A binder for this putative endonuclease from Bacteroidota faces a chemically mixed site, where strands, helices and loops bring aromatic and aliphatic side chains together with charged and polar ones. The problem is to cover the nonpolar surface while compensating any polar groups that lose contact with water.

The target sequence is: MYFTYILTNFSKTVLYIGVTNNLARRLAEHKEDAFNRKKSFCGRYKVFYLLYFEEFQWIQEAISREKELKNWRREKKERLISSQNPNWDFLDI

The starting binder, a nanobody (VHH), is: EVQLVESGGGLVQPGGSLTLSCAASGFTFRISNMAWYRQAPGKKRELVAYIFFKDRVKYMDSVKGRFTISRDNAKNSVYLQMNSLRAEDTAVYYCAKGRGYRDDYGESSVNYWGQGTLVTVSS

Backbone model:
Amino acid sequence: MYFTYILTNFSKTVLYIGVTNNLARRLAEHKEDAFNRKKSFCGRYKVFYLLYFEEFQWIQEAISREKELKNWRREKKERLISSQNPNWDFLDI
Amino acid sequence: EVQLVESGGGLVQPGGSLTLSCAASGFTFRISNMAWYRQAPGKKRELVAYIFFKDRVKYMDSVKGRFTISRDNAKNSVYLQMNSLRAEDTAVYYCAKGRGYRDDYGESSVNYWGQGTLVTVSS
């Protein structure tokens, strides 16, 4: 299984889109990067709270979806998140 | 390996009730959107009911008030309670795992399908 996912910071002002084959491990890596103040975007802006994800059998599908989502304006990404997670709860996996 | 196994189909009289079950495995069930679709002979497979991982639901108009979709995250299961059954409800019913955002809820919106369970409503 492959995952396309959307992360945010605590105040929900930043959105980050990624792809992984192990969502739980990748979220732990993002969180560790934030605590160690890594150079990455997610580390610098403390972006490790999960809002949304999609599952795919094939990696090419997940990558194609990631590219599609990255091309969307923020308002369209917000509508997608709200359609599945209307309260924008931080998802625990 | 993703598996969706439906059960509970059968023959029932008009006005009767039936409960369908779907046992799921191979993915993180509690954060997945799940659905029931049906296909009557000679017709396209169509959405019946959709349940989001936060328990919001959507029904096709013809089943509202008669059918109830539910889930049990502890048992990795999705259910469809069908009441006041009619002859037009006769179909093969499919459990489905959804992809995410849907404009039309067509078959392209589904990641994985179960094998289907037959429901026949007849005198």

Residues are numbered sequentially along each chain, not by an antibody convention. All structures and outcomes here are computational predictions, untested by experiment. Each variant is made from, and compared with, the best design so far, called the template.

## Variant 1: D103T+N111M

D103T+N111M, both in CDR3, is superior by the score to the starting design and becomes the template. The starting nanobody has no reliably predicted placement on the target. In the variant, T103 hydrogen-bonds to target Q84 through both backbone and side chain, while M111 lies against target M1, E55, F56 and Q57. Methionine plausibly suits this partly nonpolar patch, and removing an aspartate may help at an acidic site, but neither mutation can be credited alone.

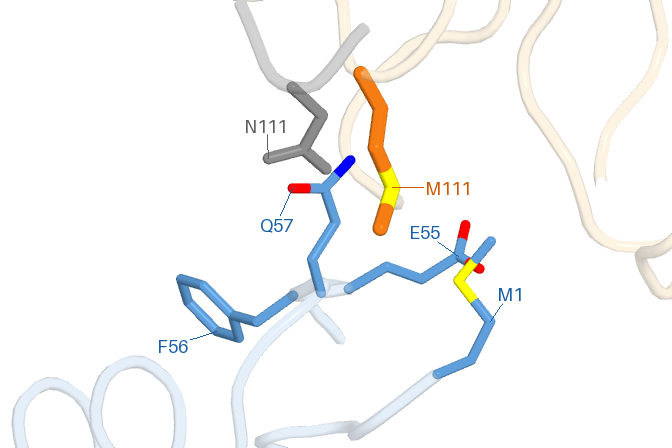
N111M is shown beside target M1, E55, F56 and Q57, with the old side chain gray, the new one orange and target residues blue. Here and below, any dashes link polar atoms that lie close in one sampled model; the text counts only contacts that most of the models share.

## Variant 2: Y101R

Y101R, in CDR3, is inferior by the score. The template's tyrosine forms a backbone-to-backbone hydrogen bond with target F53 and rests against target F53, Q84, N85 and L91. With arginine, the nanobody can no longer be placed with confidence, perhaps because a long, charged side chain fits poorly among these uncharged neighbors.

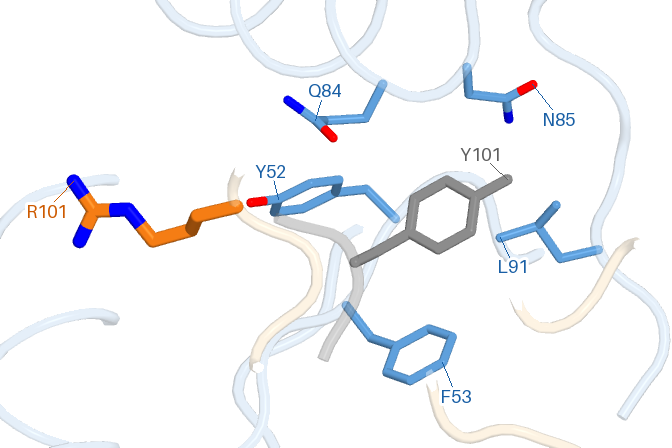
Y101R is overlaid on the earlier design's pose near target Y52, F53, Q84, N85 and L91.

## Variant 3: R56F

The CDR2 mutation R56F also gives an inferior score. The arginine only grazes target S83, Q84 and P86, yet phenylalanine leaves the binding geometry uncertain. Such marginal contacts do not explain the loss, although an exposed position may prefer a polar residue.

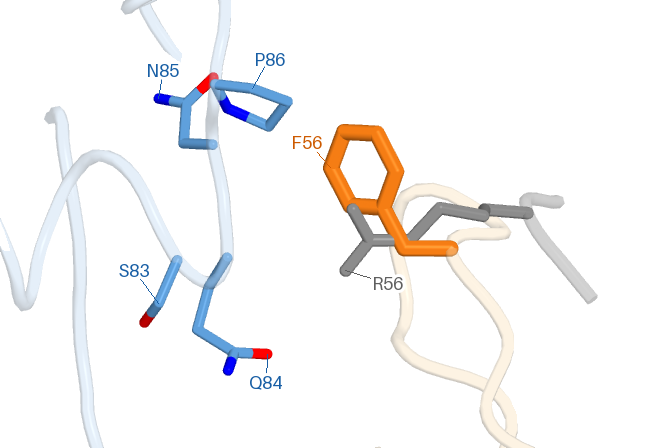
R56F is shown with target S83, Q84, N85 and P86.

## Variant 4: Y101S

With Y101S, the design is superior by the score, and the mutation is carried forward. Serine gives up the tyrosine's packing against target Q84, N85 and L91. It keeps the backbone pairing and packing with target F53, however, and its hydroxyl adds a hydrogen bond to that residue's backbone.

Nearby, binder R99 now lies against target E55 and bonds to its backbone, and binder R102 bonds to target Y52, although binder M111 loses contact with target Q57. A small polar residue appears to let CDR3 settle more closely along the target strand.

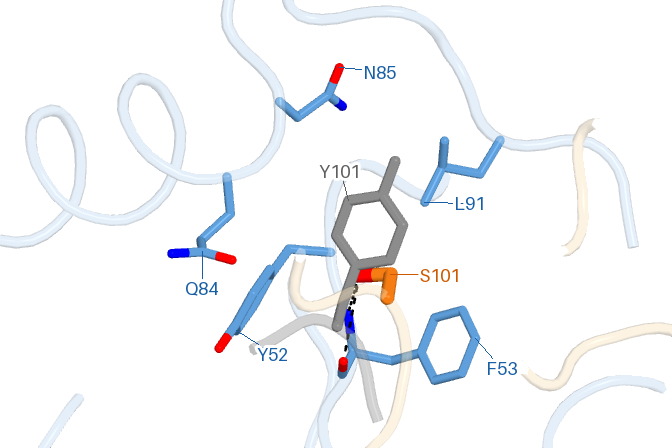
Y101S is shown among target Y52, F53, Q84, N85 and L91.

## Variant 5: R102F

R102F, in CDR3, is far inferior by the score. The arginine forms a salt bridge with target E54, hydrogen-bonds to target Y52, and packs against both and target Q84. Phenylalanine retains only the Q84 packing, and binder I31, R99 and G100 also lose contacts with the target strand. The arginine's polar interactions seem to outweigh any repulsion from nearby target R65.

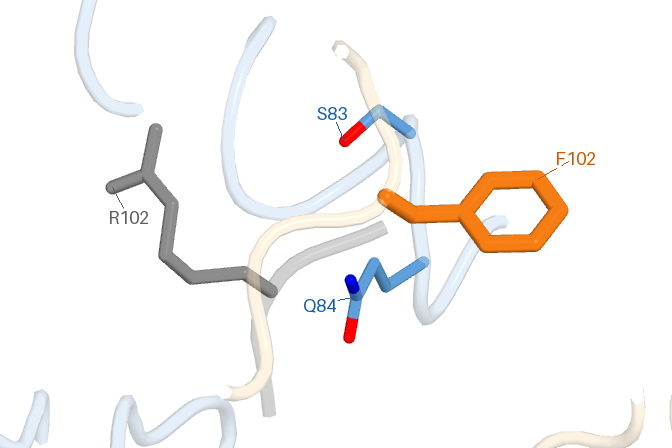
R102F is shown near target S83 and Q84, with the old binder overlaid on the new pose.

## Variant 6: F52T

F52T, in CDR2, proves superior by the score and joins the template. Neither side chain touches the target consistently, so the benefit is probably indirect. The adjacent binder F53 gains packing against target I93, and the hydroxyl of binder T103 switches from the side chain of target Q84 to its backbone. A smaller residue may allow the loops to adjust.

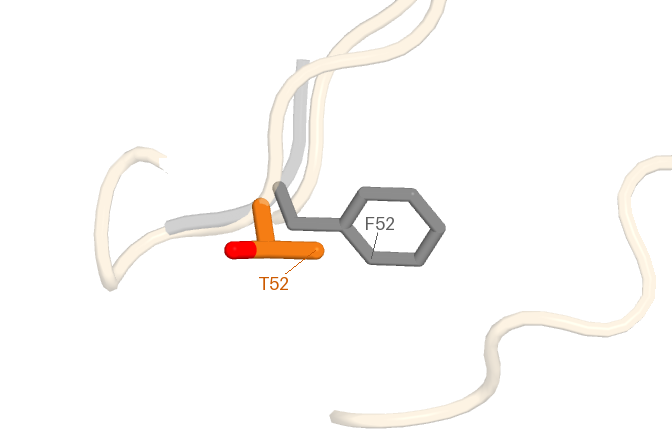
F52T is shown with no target residue close enough to be drawn.

## Variant 7: T103G+M111N

By the score, T103G+M111N is far inferior. In the template, T103 makes two hydrogen bonds to target Q84, and M111 covers target M1, E55 and F56; the variant has no dependable pose. Glycine removes a hydroxyl and adds flexibility, while asparagine offers less nonpolar surface than methionine. Either change could contribute.

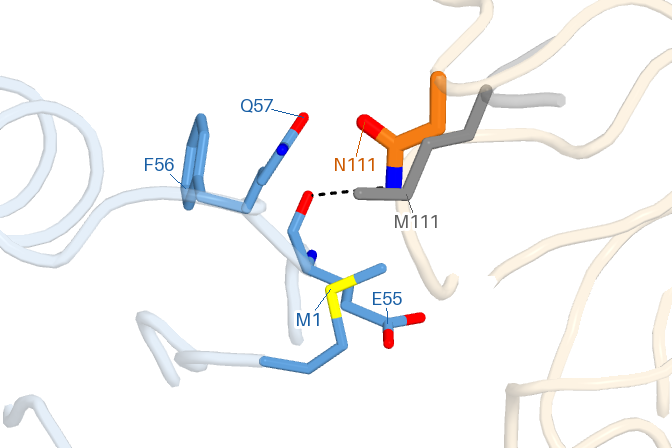
M111N is shown beside target M1, E55, F56 and Q57.

## Variant 8: G100H

The CDR3 mutation G100H yields a markedly inferior score. Glycine only brushes target F53, E54 and E55, whereas histidine packs and hydrogen-bonds with both F53 and E55. At the same time, binder S101 loses both hydrogen bonds to the backbone of target F53, and binder F53 parts from target I93. The added contacts apparently come at the expense of a more valuable pairing with the strand.

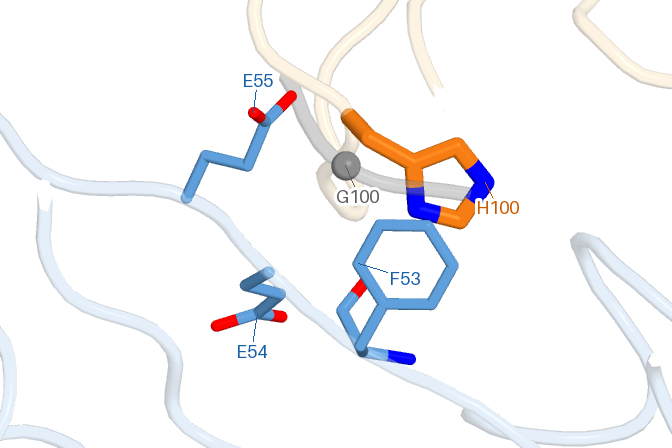
G100H is shown along target F53, E54 and E55.

## Variant 9: F53Y

F53Y, in the binder's CDR2, is inferior by the score. The phenylalanine sits against a hydrophobic cluster of target F53, L91 and I93. Tyrosine gains a hydrogen bond to the backbone of target D92 but keeps only I93 from that cluster, suggesting that satisfying the hydroxyl draws the ring away from useful packing.

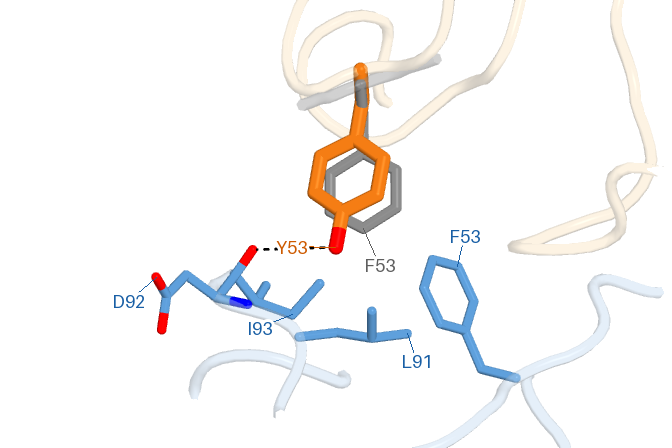
Binder F53Y is shown with target F53, L91, D92 and I93.

## Variant 10: F53L+M111Q

Combining two mutations as F53L+M111Q makes the design far inferior by the score. Leucine barely reaches target F53 and I93, and glutamine only skims target M1, E55 and F56, all surfaces that the template packs against. Binder R99 also loses its packing on target E55. Two separate patches loosen together, so this comparison alone cannot apportion the loss.

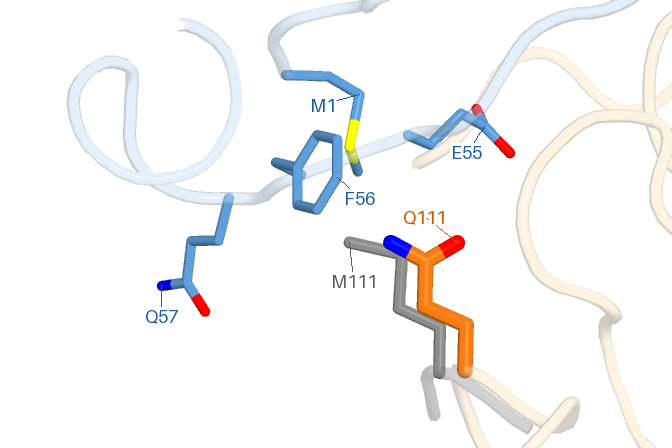
M111Q is shown beside target M1, E55, F56 and Q57.

## Variant 11: R56D

R56D is about equivalent by the score, and the template is retained. The arginine has only a glancing contact with target D89, and aspartate has no persistent partner. Tolerance of a charge reversal suggests that this position contributes little directly, though the phenylalanine result cautions against treating it as entirely free.

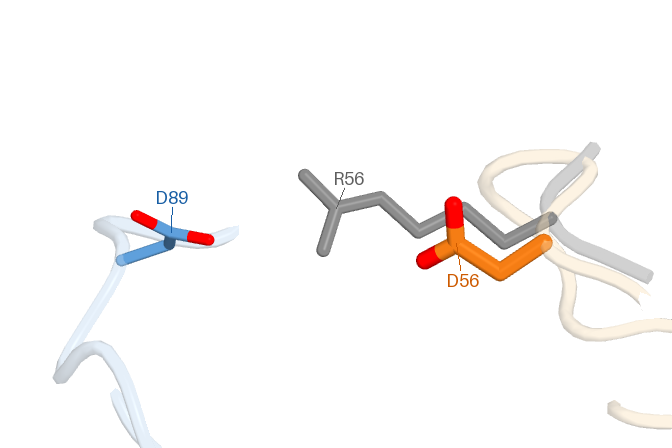
R56D is shown near target D89.

## Variant 12: F53L

On its own, F53L leaves the score essentially unchanged and is not adopted. Leucine still packs against target F53 but gives up target L91 and I93, while binder K54 gains contact with L91, possibly compensating. This points to M111Q, alone or in combination with the leucine, as the source of the large loss in variant 10.

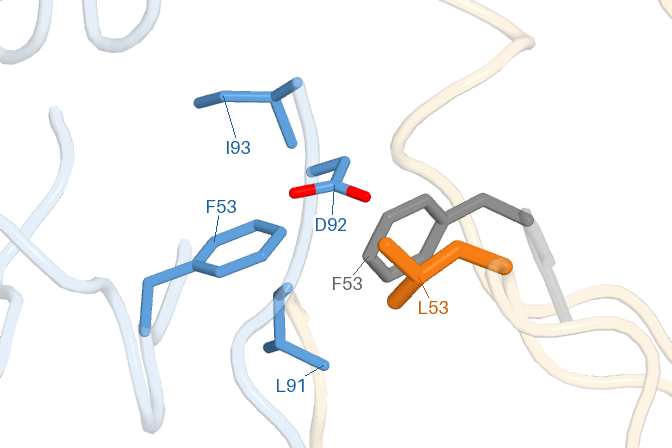
Binder F53L is shown with target F53, L91, D92 and I93.

## Variant 13: K97Y+G100F

The CDR3 pair K97Y+G100F is greatly inferior by the score, and no convincing complex is predicted. Tyrosine cannot reproduce the lysine's salt bridge with target E55, and phenylalanine adds bulk where glycine passes close to target F53, E54 and E55. Both are plausible liabilities, but their effects are not separated.

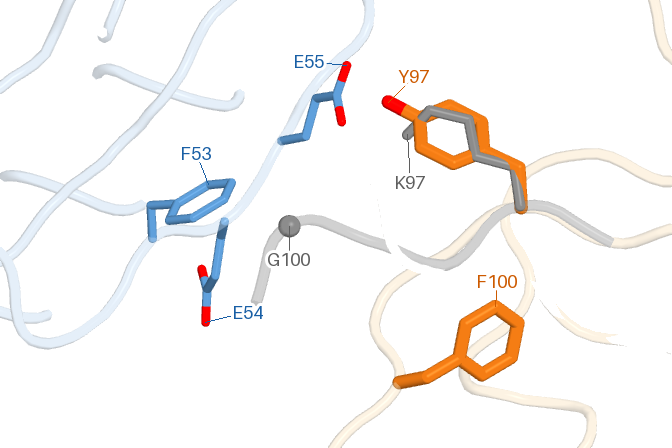
K97Y+G100F is overlaid on the earlier design's pose beside target F53, E54 and E55.

## Variant 14: M111N

M111N alone scores as inferior to the template. Methionine's packing against target M1, E55 and F56 dwindles to faint contact with the first two, and binder R99 no longer rests on target E55. The patch appears to prefer a long nonpolar side chain. Because the loss is smaller than in variant 7, T103G probably added to the damage there.

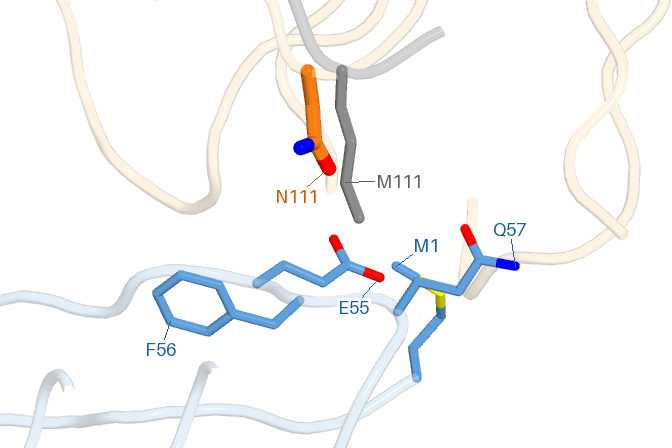
M111N is shown with target M1, E55, F56 and Q57.

## Variant 15: S101E

A far inferior score follows from S101E. Serine's hydrogen bonds and packing with target F53 give way to a bond from the glutamate's backbone to target Q84. Binder R99 loses its hold on target E55, and binder R102 its bond to target Y52. A longer, negative side chain near target E54 may push the loop off the strand.

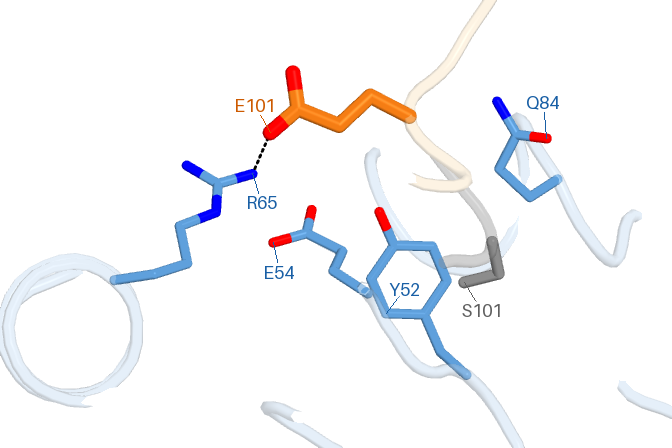
S101E is shown near target Y52, E54, R65 and Q84, with the old binder overlaid on the new pose.

## Variant 16: S101V

S101V is likewise far inferior by the score. Valine preserves the backbone pairing with target F53 and packs against target Y52, F53 and Q84, but has no hydroxyl to donate a hydrogen bond. Binder R30 gains contact with target I93 as binder F53 loses it, and binder R99 disengages from target E55. Extra nonpolar contact here seems a poor substitute for serine's compact, polar fit.

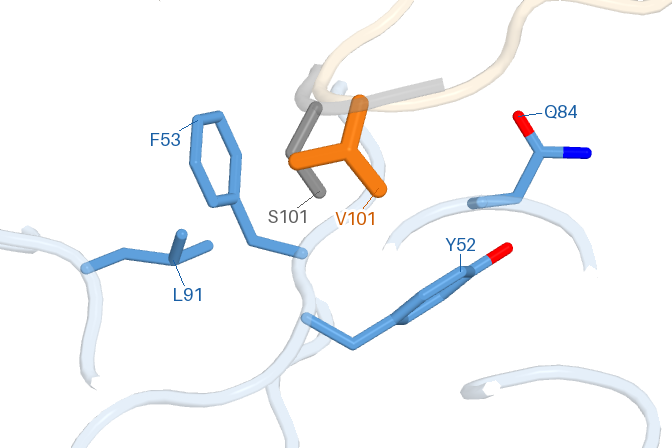
S101V is shown among target Y52, F53, Q84 and L91.

## Variant 17: K97F+R102H

K97F+R102H is much inferior by the score, and its position on the target is unresolved. The pair removes the lysine that bridges to target E55 and the arginine that engages target E54 and Y52. Neither phenylalanine nor a mostly neutral histidine is likely to replace those salt bridges, although the cost of each mutation is unknown.

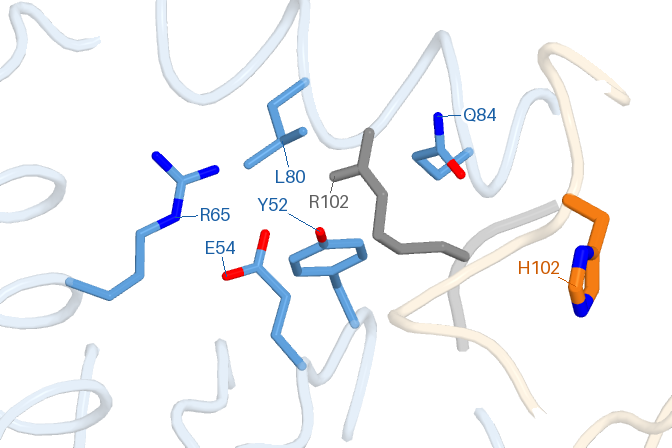
R102H is overlaid on the earlier design's pose near target Y52, E54, R65, L80 and Q84.

## The resulting interface

The best design is variant 6, which carries F52T+Y101S+D103T+N111M. It is far superior by the score to the starting nanobody, and its interface is predicted with confidence.

Its sequence is: EVQLVESGGGLVQPGGSLTLSCAASGFTFRISNMAWYRQAPGKKRELVAYITFKDRVKYMDSVKGRFTISRDNAKNSVYLQMNSLRAEDTAVYYCAKGRGSRTDYGESSVMYWGQGTLVTVSS

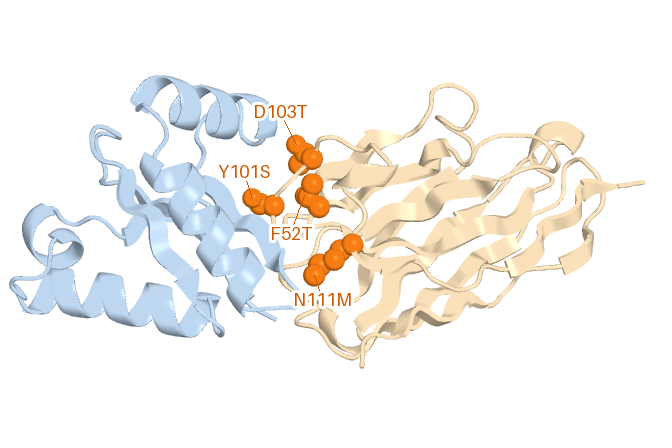
The whole final complex is shown with the target pale blue, the binder pale orange and the side chains that differ from the start as orange spheres.

The predictions favor a CDR3 that follows the target strand from Y52 to F56. At its center, binder S101 offers a small hydroxyl side chain to the backbone of target F53, with G100 leaving room beside it. Basic side chains at binder K97, R99 and R102 meet target E54 and E55, and binder T103 supplies hydrogen bonds to target Q84.

Around this polar core, the predictions favor nonpolar packing: methionine at binder position 111 against target M1 and F56, and phenylalanine or leucine at binder position 53 against target F53. Binder F27, I31 and Y112 add packing whose importance is untested. Threonine is preferred to phenylalanine at binder position 52, and either charge is tolerated at 56. The changes to avoid in the binder are bulk at 100, replacement of serine at 101, polar amides at 111, tyrosine at 53, phenylalanine at 56, and aromatic residues in place of the salt bridges.